The starting design is a 73-residue minibinder that rests two helices against its target, a CobB/CobQ-like glutamine amidotransferase domain-containing protein from Eubacteriales.

Target sequence: MKLLHLYYDLMNLYGEYANMAVLVSRLKGQGLEITVDRKTLGDAFDCSQYDFIYLGAGMESSQKAALSDLLPHRGELASAIGQGSVLLFTGNAFELLGSSITNASGREYPALGFSKFTVQETDTRITGDVICQCAQIKEPVVGFVNKCTLIKGIEAPLFTVSMGPGNQAGDPREGLCLGNVFGTHLTGPILVKNPSFLDYITNLLGKRQQPQFELSPMDNPHPLRAYEITLQELTKRRDGV

Starting binder: DDDEEIFENALREIRNIVSEFRREVRENPDLSDREFKRLYKIFIHNLVNVLVIARVFGIDPERILREIRREMR

Folding the sequences together gives this model.
């Protein structure tokens, strides 16, 4: 099984590297053979060779540099998506999956165009803890949003928020889920903070390699305990207790 | 090994978090108490994430706390 960590050096704010690291640890714990390639500006790579492709959050200038370098690889990404590869783009990497990003000065950057949504950068920073739900996971998902952007025209949201900011003001929808393509502003890192979402992604990848794959229970107690404490605290805050 | 790489990433992240917080405070001398509390909450949240990540990978949290204290000096 081959995993790709794109722009691992530029797009690595707020512990985002740990999404790849915890997934690798979880997959290896299932007895799966894992190869991880890390690729960045100036590297040669072919996205169509990978079962999983991860891109994390970075500064706005790093995001634009990564986008410029990644656009020539769009065809390979489309091939990977068509082959059923799993994509996870977190933080402002999620924004690259849409059609365009418009900065505060009105400059427009064409994006990957796998979804029709558009991104508007603003001067207002939006921060907050999030509780949300998605159709694929029974347990609530928790995370943190720290962004200056609004997402407009989302067609297939990943989450419905019950506390915290969604894609735009007053919108309970958050993120993107198109088949195996996942985008979200939720950081934290999201796979570290949410054992159930980690297990969902692990199961998708396991079944790609072996249709009869069955996920074994996690034997590390720390992620589950951290999740339970976080969920309990955020639920109290949401409910006014 | 993988543990040492996670620790080196944690060190880099601590430096970035502290540097960003100091920059935000320095560049905004007229911050209200509410605005400062919001920046401080984000700062603490990010440091706690470093500890949670380290703990998930079996790194002694006292190593991380020592490095946080060193960077905060």
């Amino acid at each position: 099984m081959k995993l790709l960590h794109l722009y691992y050096d530029l797009m690595n704010l707020y512990g985002e590297y740990a999404n790849m690291a915890v997934l690798v640890s979880r997959l290896k714990g299932q007895g799966l053979e894992i190869t991880v390639d890390r690729k960045t500006l100036g590297d040669a790579f072919d996205c169509s060779q990978y079962d999983f492709i991860y891109l994390g959050a970075g500064m706005e200038s790093s995001q634009k540099a990564a986008l410029s370098d990644l656009l020539p690889h769009r065809g390979e990404l489309a091939s990977a998506i068509g082959q059923g590869s799993v994509l996870l783009f977190t933080g402002n990497a999620f924004e690259l999956l849409g059609s365009s990003i418009t900065n505060a000065s009105g400059r427009e950057y064409p994006a990957l165009g796998f979804s029709k949504f558009t991104v508007q950068e603003t001067d207002t920073r939006i921060t907050g803890d999030v509780i949300c739900q998605c159709a694929q996971i029974k347990e609530p998902v928790v995370g943190f949003v720290n962004k200056c952007t609004l997402i407009k025209g989302i067609e297939a949201p990943l989450f419905t928020v019950s506390m915290g900011p969604g894609n735009q003001a007053g919108d309970p929808r958050e993120g993107l889920c198109l088949g195996n393509v996942f985008g979200t502003h939720l950081t934290g890192p999201i796979l570290v903070k949410n054992p159930s979402f980690l297990d969902y992604i692990t199961n998708l990848l396991g079944k790609r390699q072996q249709p009869q794959f069955e996920l074994s229970p996690m034997d590390n107690p720390h992620p589950l305990r951290a999740y339970e404490i976080t969920l309990q605290e955020l639920t109290k805050r949401r409910d006014g207790v | 090994d993988d543990d040492e790489e996670i620790f080196e990433n944690a060190l880099r992240e601590i430096r970035n978090i502290v540097s960003e917080f100091r920059r935000e405070v320095r560049e905004n001398p007229d911050l209200s108490d509410r605005e400062f509390k919001r920046l401080y909450k984000i700062f603490i949240h990010n440091l706690v994430n470093v500890l949670v990540i380290a703990r998930v990978f079996g790194i002694d949290p006292e190593r991380i706390l020592r490095e946080i204290r060193r960077e905060m000096r």

The binder's first helix lies beside the target's Tyr14 and Tyr17, with binder Glu5 forming a salt bridge to target Arg38. Its second helix runs from the target's Thr127 and Phe144, past Pro189 and Val192, to His222 and Pro223. All structures here are computer models, and the binding effects are predicted from them, not measured. Every mutation is in the binder.

## Trial 1: Asn9Arg

Problem: Asn9, in the first helix, rests against the target's Tyr17. Is the binder worse after Asn9Arg than it is at the start?

Solution: No, it is predicted to bind about the same. Arginine keeps the Tyr17 contact, and binder Glu13 now touches that ring too, but the new positive charge sits near the target's Arg38. Small gains and losses may cancel. Asn9 stays.

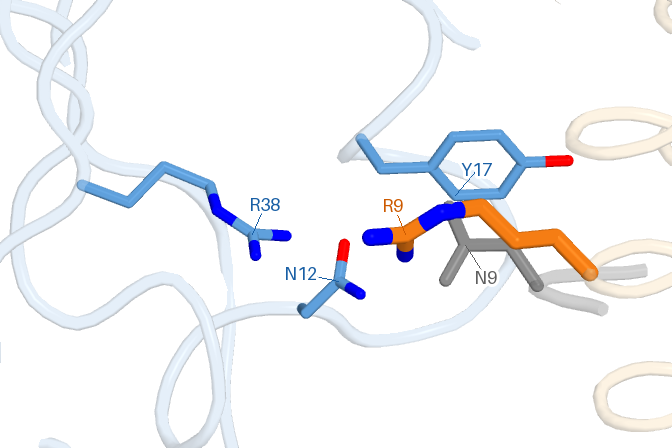
Asn9Arg near target Asn12, Tyr17 and Arg38, with the old side chain in gray, the new one in orange and the target's residues in blue. Only one of the repeated predictions is pictured each time, with dashes for its possible hydrogen bonds; the text goes by what most predictions agree on, which may be fewer bonds.

## Trial 2: His45Ser

Problem: His45, in the second helix, leans on the target's Phe144. Would His45Ser disrupt binding?

Solution: Yes, binding is predicted to suffer. The model no longer places the binder reliably, so there are no new contacts to read. Serine is probably too short to replace a ring lying against phenylalanine. His45 is kept.

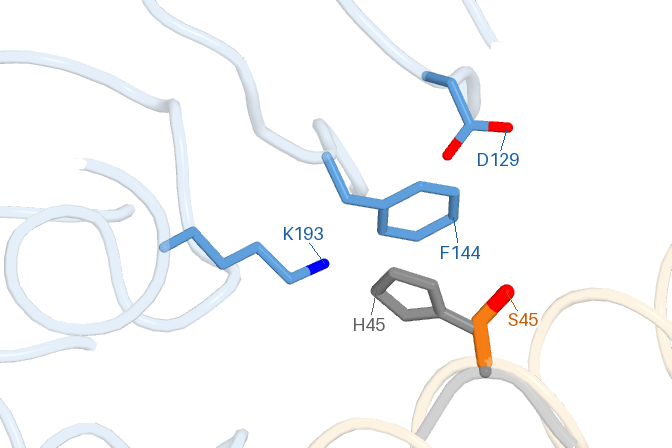
His45Ser with target Asp129, Phe144 and Lys193.

## Trial 3: Phe57Met

Problem: Phe57, at the end of the second helix, covers the target's Ala21 and Val22. After Phe57Met, how well does the binder bind?

Solution: Probably about as well as before, by the prediction. Methionine covers the same two residues, suggesting that this nonpolar patch does not require a ring. Elsewhere, binder Asn46 loses touch with target Tyr14, and binder Lys41 is no longer close to target Arg237. Phe57 stays.

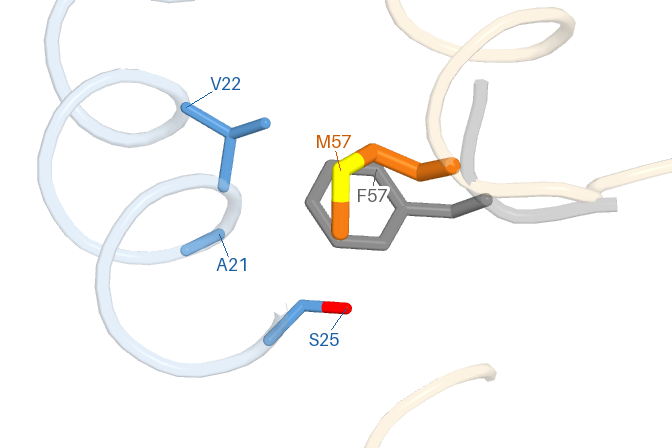
Phe57Met beside target Ala21, Val22 and Ser25.

## Trial 4: Lys41Pro

Problem: Lys41, in the second helix, holds its positive charge near another, the target's Arg237. How does binding shift, if at all, with Lys41Pro?

Solution: The predicted shift is downward, and the docking becomes uncertain. Proline removes the charge, but it cannot donate a backbone hydrogen bond and tends to kink helices. It likely disturbs the helix that carries most of the contacts, and it is dropped.

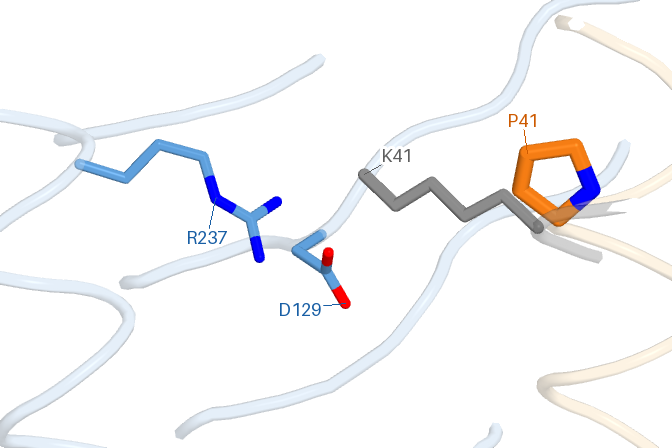
Lys41Pro with target Asp129 and Arg237.

## Trial 5: Lys41Arg

Problem: Lys41 still sits near the target's Arg237. How would you describe the impact of Lys41Arg on binding?

Solution: Negligible, most likely, according to the model. Arginine makes no lasting contact with the target. Like lysine, it is comfortable in a helix, which supports the idea that proline's trouble lies in the backbone. The starting design remains the best so far.

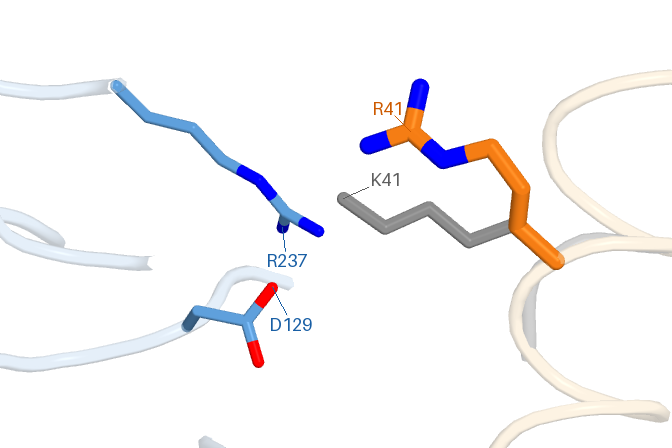
Lys41Arg with target Asp129 and Arg237.

## Trial 6: Arg55Tyr

Problem: Arg55, late in the second helix, lies against the target's His222. Is the binder worse after Arg55Tyr?

Solution: No, it is predicted to bind far better. Tyrosine spreads across the target's His222, Arg225 and Ala226, with a backbone hydrogen bond involving His222 and another hydrogen bond to Arg225. A broad, neutral ring probably fits this helical surface well, and it also removes a positive charge from the neighborhood of Arg225.

Elsewhere, binder Glu13 loses its contacts with target Tyr14, and binder Lys41 is no longer near target Arg237. Arg55Tyr is carried forward as the best design so far.

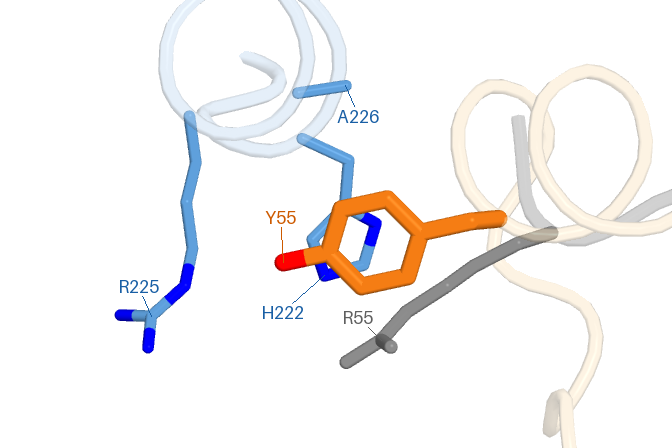
Arg55Tyr beside target His222, Arg225 and Ala226.

## Trial 7: Val56Leu

Problem: Next door, Val56 nestles against the target's Val192 and Pro223, and its backbone hydrogen-bonds to target Asn220. Would Val56Leu disrupt binding?

Solution: Yes, the model predicts a large loss and finds no convincing arrangement of the two proteins. Leucine is also nonpolar, but it is longer and branches farther from the backbone. The likely explanation is a snug site with no room for that shape. Val56 stays.

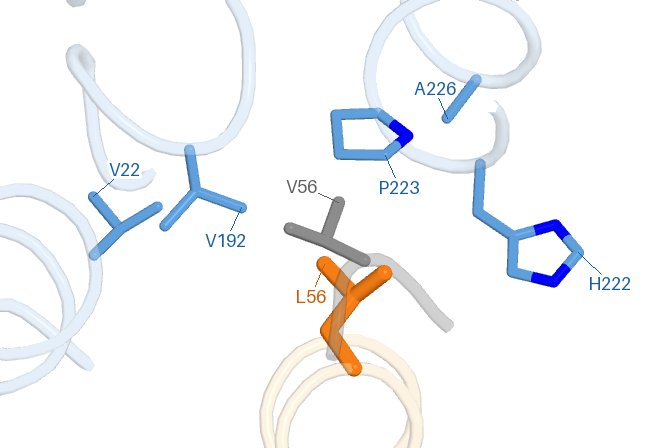
Val56Leu among target Val22, Val192, His222, Pro223 and Ala226.

## Trial 8: Glu13Asp

Problem: In the best design so far, Glu13 of the first helix hydrogen-bonds to the backbone of the target's Gly15. After Glu13Asp, how well does the binder bind?

Solution: Probably better than before, the prediction says. Aspartate keeps that bond and also touches the target's Tyr14, as does binder Ile17. With the same charge on a side chain one carbon shorter, the helix may settle closer to this loop. The best design so far becomes Arg55Tyr + Glu13Asp.

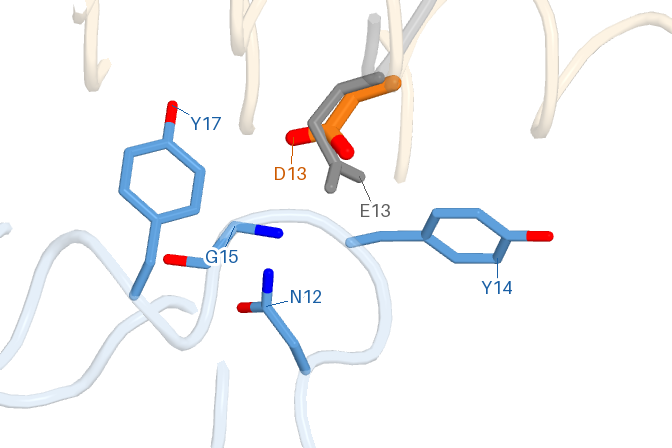
Glu13Asp near target Asn12, Tyr14, Gly15 and Tyr17.

## Trial 9: Tyr55Gln

Problem: Tyr55 spans the target's His222, Arg225 and Ala226, and keeps the backbone hydrogen bond involving His222. How does binding shift, if at all, with Tyr55Gln?

Solution: It shifts sharply downward in the prediction. Glutamine only grazes His222, and the other contacts are gone. It is neutral too, so the advantage of tyrosine seems to depend on the surface its ring covers, beyond simply lacking a positive charge. Tyr55 is kept.

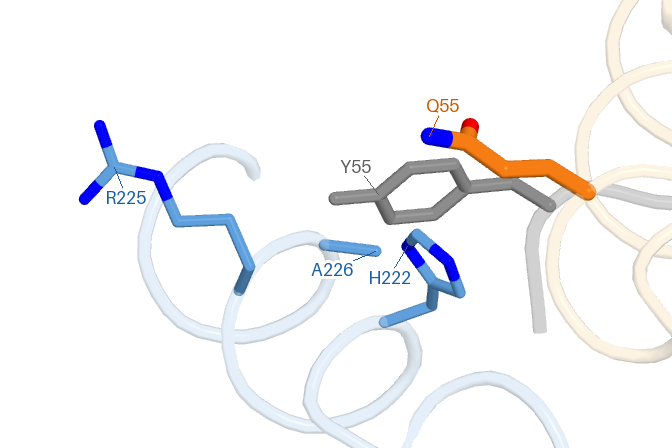
Tyr55Gln beside target His222, Arg225 and Ala226.

## Trial 10: Ala10Gly

Problem: Ala10, in the first helix, just brushes the target's Tyr17. How would you describe the impact of Ala10Gly on binding?

Solution: Most likely negligible, as modelled. Glycine makes the same faint contact, so alanine's methyl group appears to add little to the interface. Glycine generally makes helices less stable, but no cost shows here. Ala10 stays.

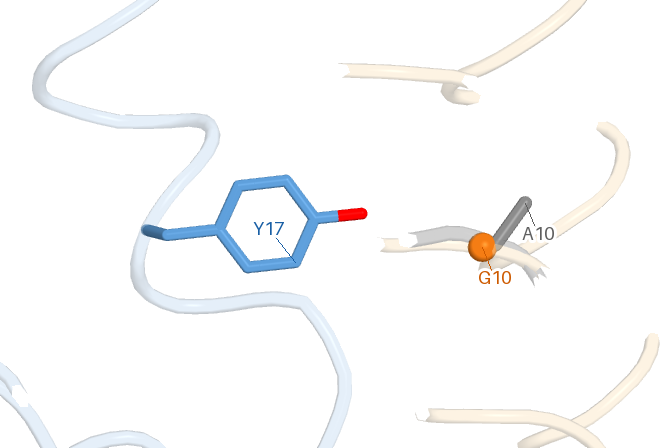
Ala10Gly next to target Tyr17.

## Trial 11: Ile53Met

Problem: Ile53, in the second helix, sits among the target's Gly15, Ala18, Pro189 and Val192. Is the binder worse after Ile53Met than the best design so far?

Solution: Yes, its predicted binding is far worse. Methionine touches target Tyr17 and Ala18 but gives up Gly15, Pro189 and Val192. Binder Asn49 also loses its hydrogen bond to the backbone of target Gly188. Compact, branched isoleucine seems to fill this hollow in a way that a long, unbranched chain cannot, and it is retained.

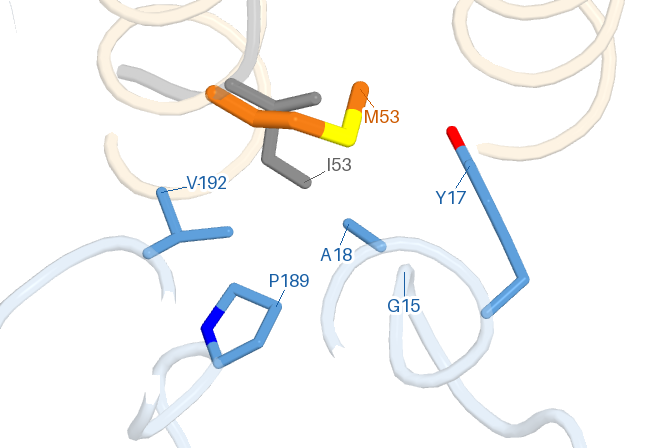
Ile53Met among target Gly15, Tyr17, Ala18, Pro189 and Val192.

## Trial 12: Asn9Arg

Problem: Asn9 still rests against the target's Tyr17, now in a binder carrying Arg55Tyr + Glu13Asp. Would Asn9Arg disrupt binding in this setting?

Solution: No, predicted binding looks undisturbed. Arginine again touches Tyr17 and approaches the like-charged target Arg38. Binder Glu5 loses its salt bridge to that residue, and binder Asp13 loses its hydrogen bond to target Gly15. The contacts do not explain why those losses leave the outcome level. Asn9 stays.

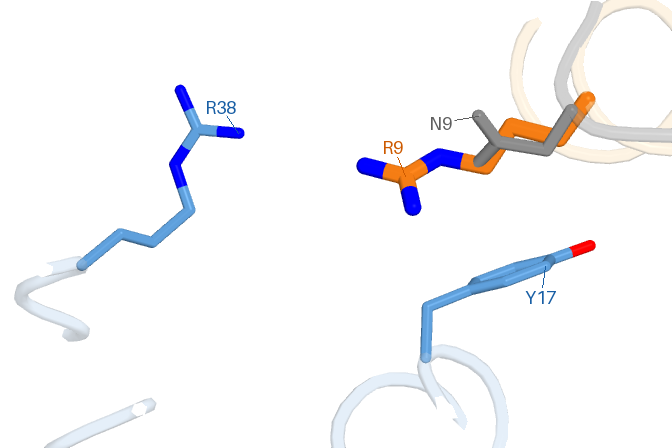
Asn9Arg with target Tyr17 and Arg38.

## Trial 13: Arg12Met

Problem: The binder's Arg12, in the first helix, makes only glancing contact with the target's Asn12 and Tyr17. After Arg12Met, how well does the binder bind?

Solution: Probably about as well as before, in the model. Methionine finds no consistent partner on the target. This position seems too peripheral for either a charge or a nonpolar chain to matter much, and the mutation is not kept.

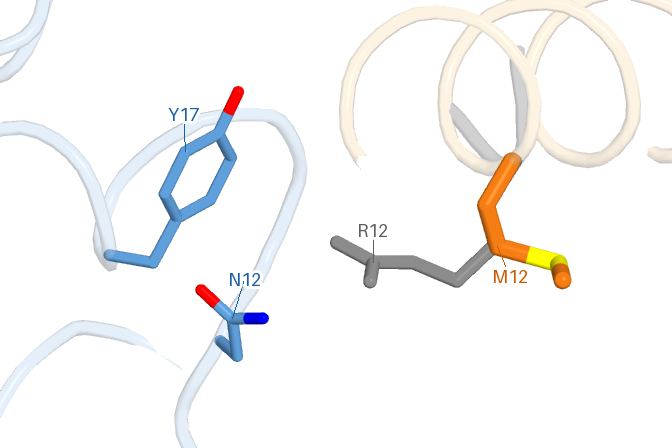
Arg12Met near target Asn12 and Tyr17.

## Trial 14: Tyr55His

Problem: The ring of Tyr55 covers the target's His222, Arg225 and Ala226. How does binding shift, if at all, with Tyr55His?

Solution: The computed shift is downward. Histidine still lies against His222, but loses the backbone hydrogen bond and both other partners. Its smaller, more polar ring apparently cannot span the patch. Tyr55 stays.

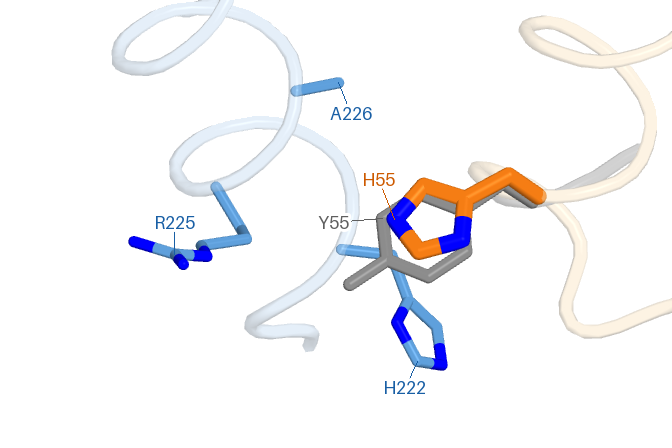
Tyr55His beside target His222, Arg225 and Ala226.

## Trial 15: Tyr55Asp

Problem: Among Tyr55's partners, alongside His222 and Ala226, is the target's positively charged Arg225. How would you describe the impact of Tyr55Asp on binding?

Solution: Negative, most likely, going by the prediction. Aspartate touches and hydrogen-bonds to His222, and binder Val52 gains a contact with target Lys193. No salt bridge to Arg225 forms, however, and the Ala226 contact is lost. Like glutamine and histidine, aspartate probably covers too little of the patch, though the contacts do not fully explain why glutamine fares worst. Tyr55 is kept.

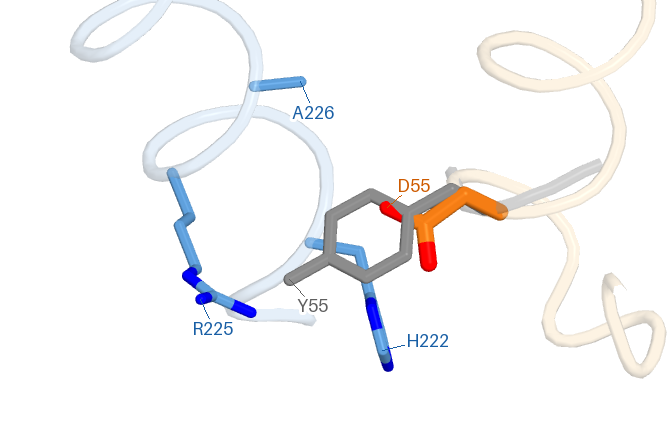
Tyr55Asp beside target His222, Arg225 and Ala226.

## What this target wants

The best design overall is Arg55Tyr + Glu13Asp. It is predicted to bind far better than the starting design, and its interface is modelled with confidence.

Final binder: DDDEEIFENALRDIRNIVSEFRREVRENPDLSDREFKRLYKIFIHNLVNVLVIAYVFGIDPERILREIRREMR

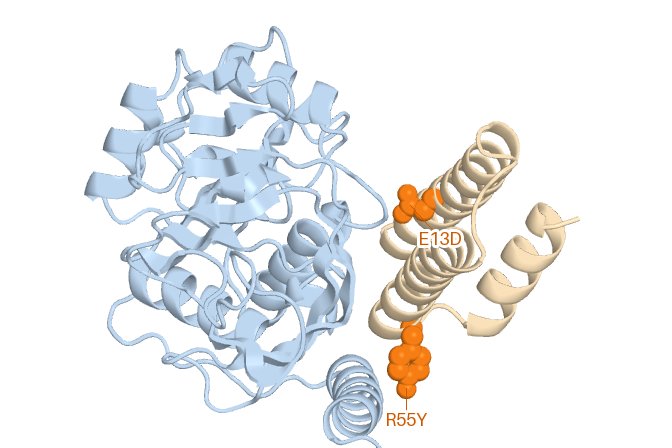
The whole final complex, with the target in pale blue, the binder in pale orange and the side chains that differ from the start as orange spheres.

The predictions favor a closely fitted second helix. At binder position 55 they prefer tyrosine, whose broad ring reaches across target His222, Arg225 and Ala226. They favor compact, branched side chains at Ile53 and Val56, around the target's Val192, and the His45 ring against target Phe144. Position 57 accepts either phenylalanine or methionine over target Ala21 and Val22. Binder Asn49, though never mutated, adds hydrogen bonds to target Gly188 and Lys193.

On the first helix, the predictions favor a short aspartate at position 13, against the target's Tyr14 and Gly15. Binder positions 9, 10 and 12 tolerate the changes tried without benefiting. The changes to avoid, by these models, are longer side chains at 53 and 56, smaller polar ones at 45 and 55, and proline within the second helix at 41.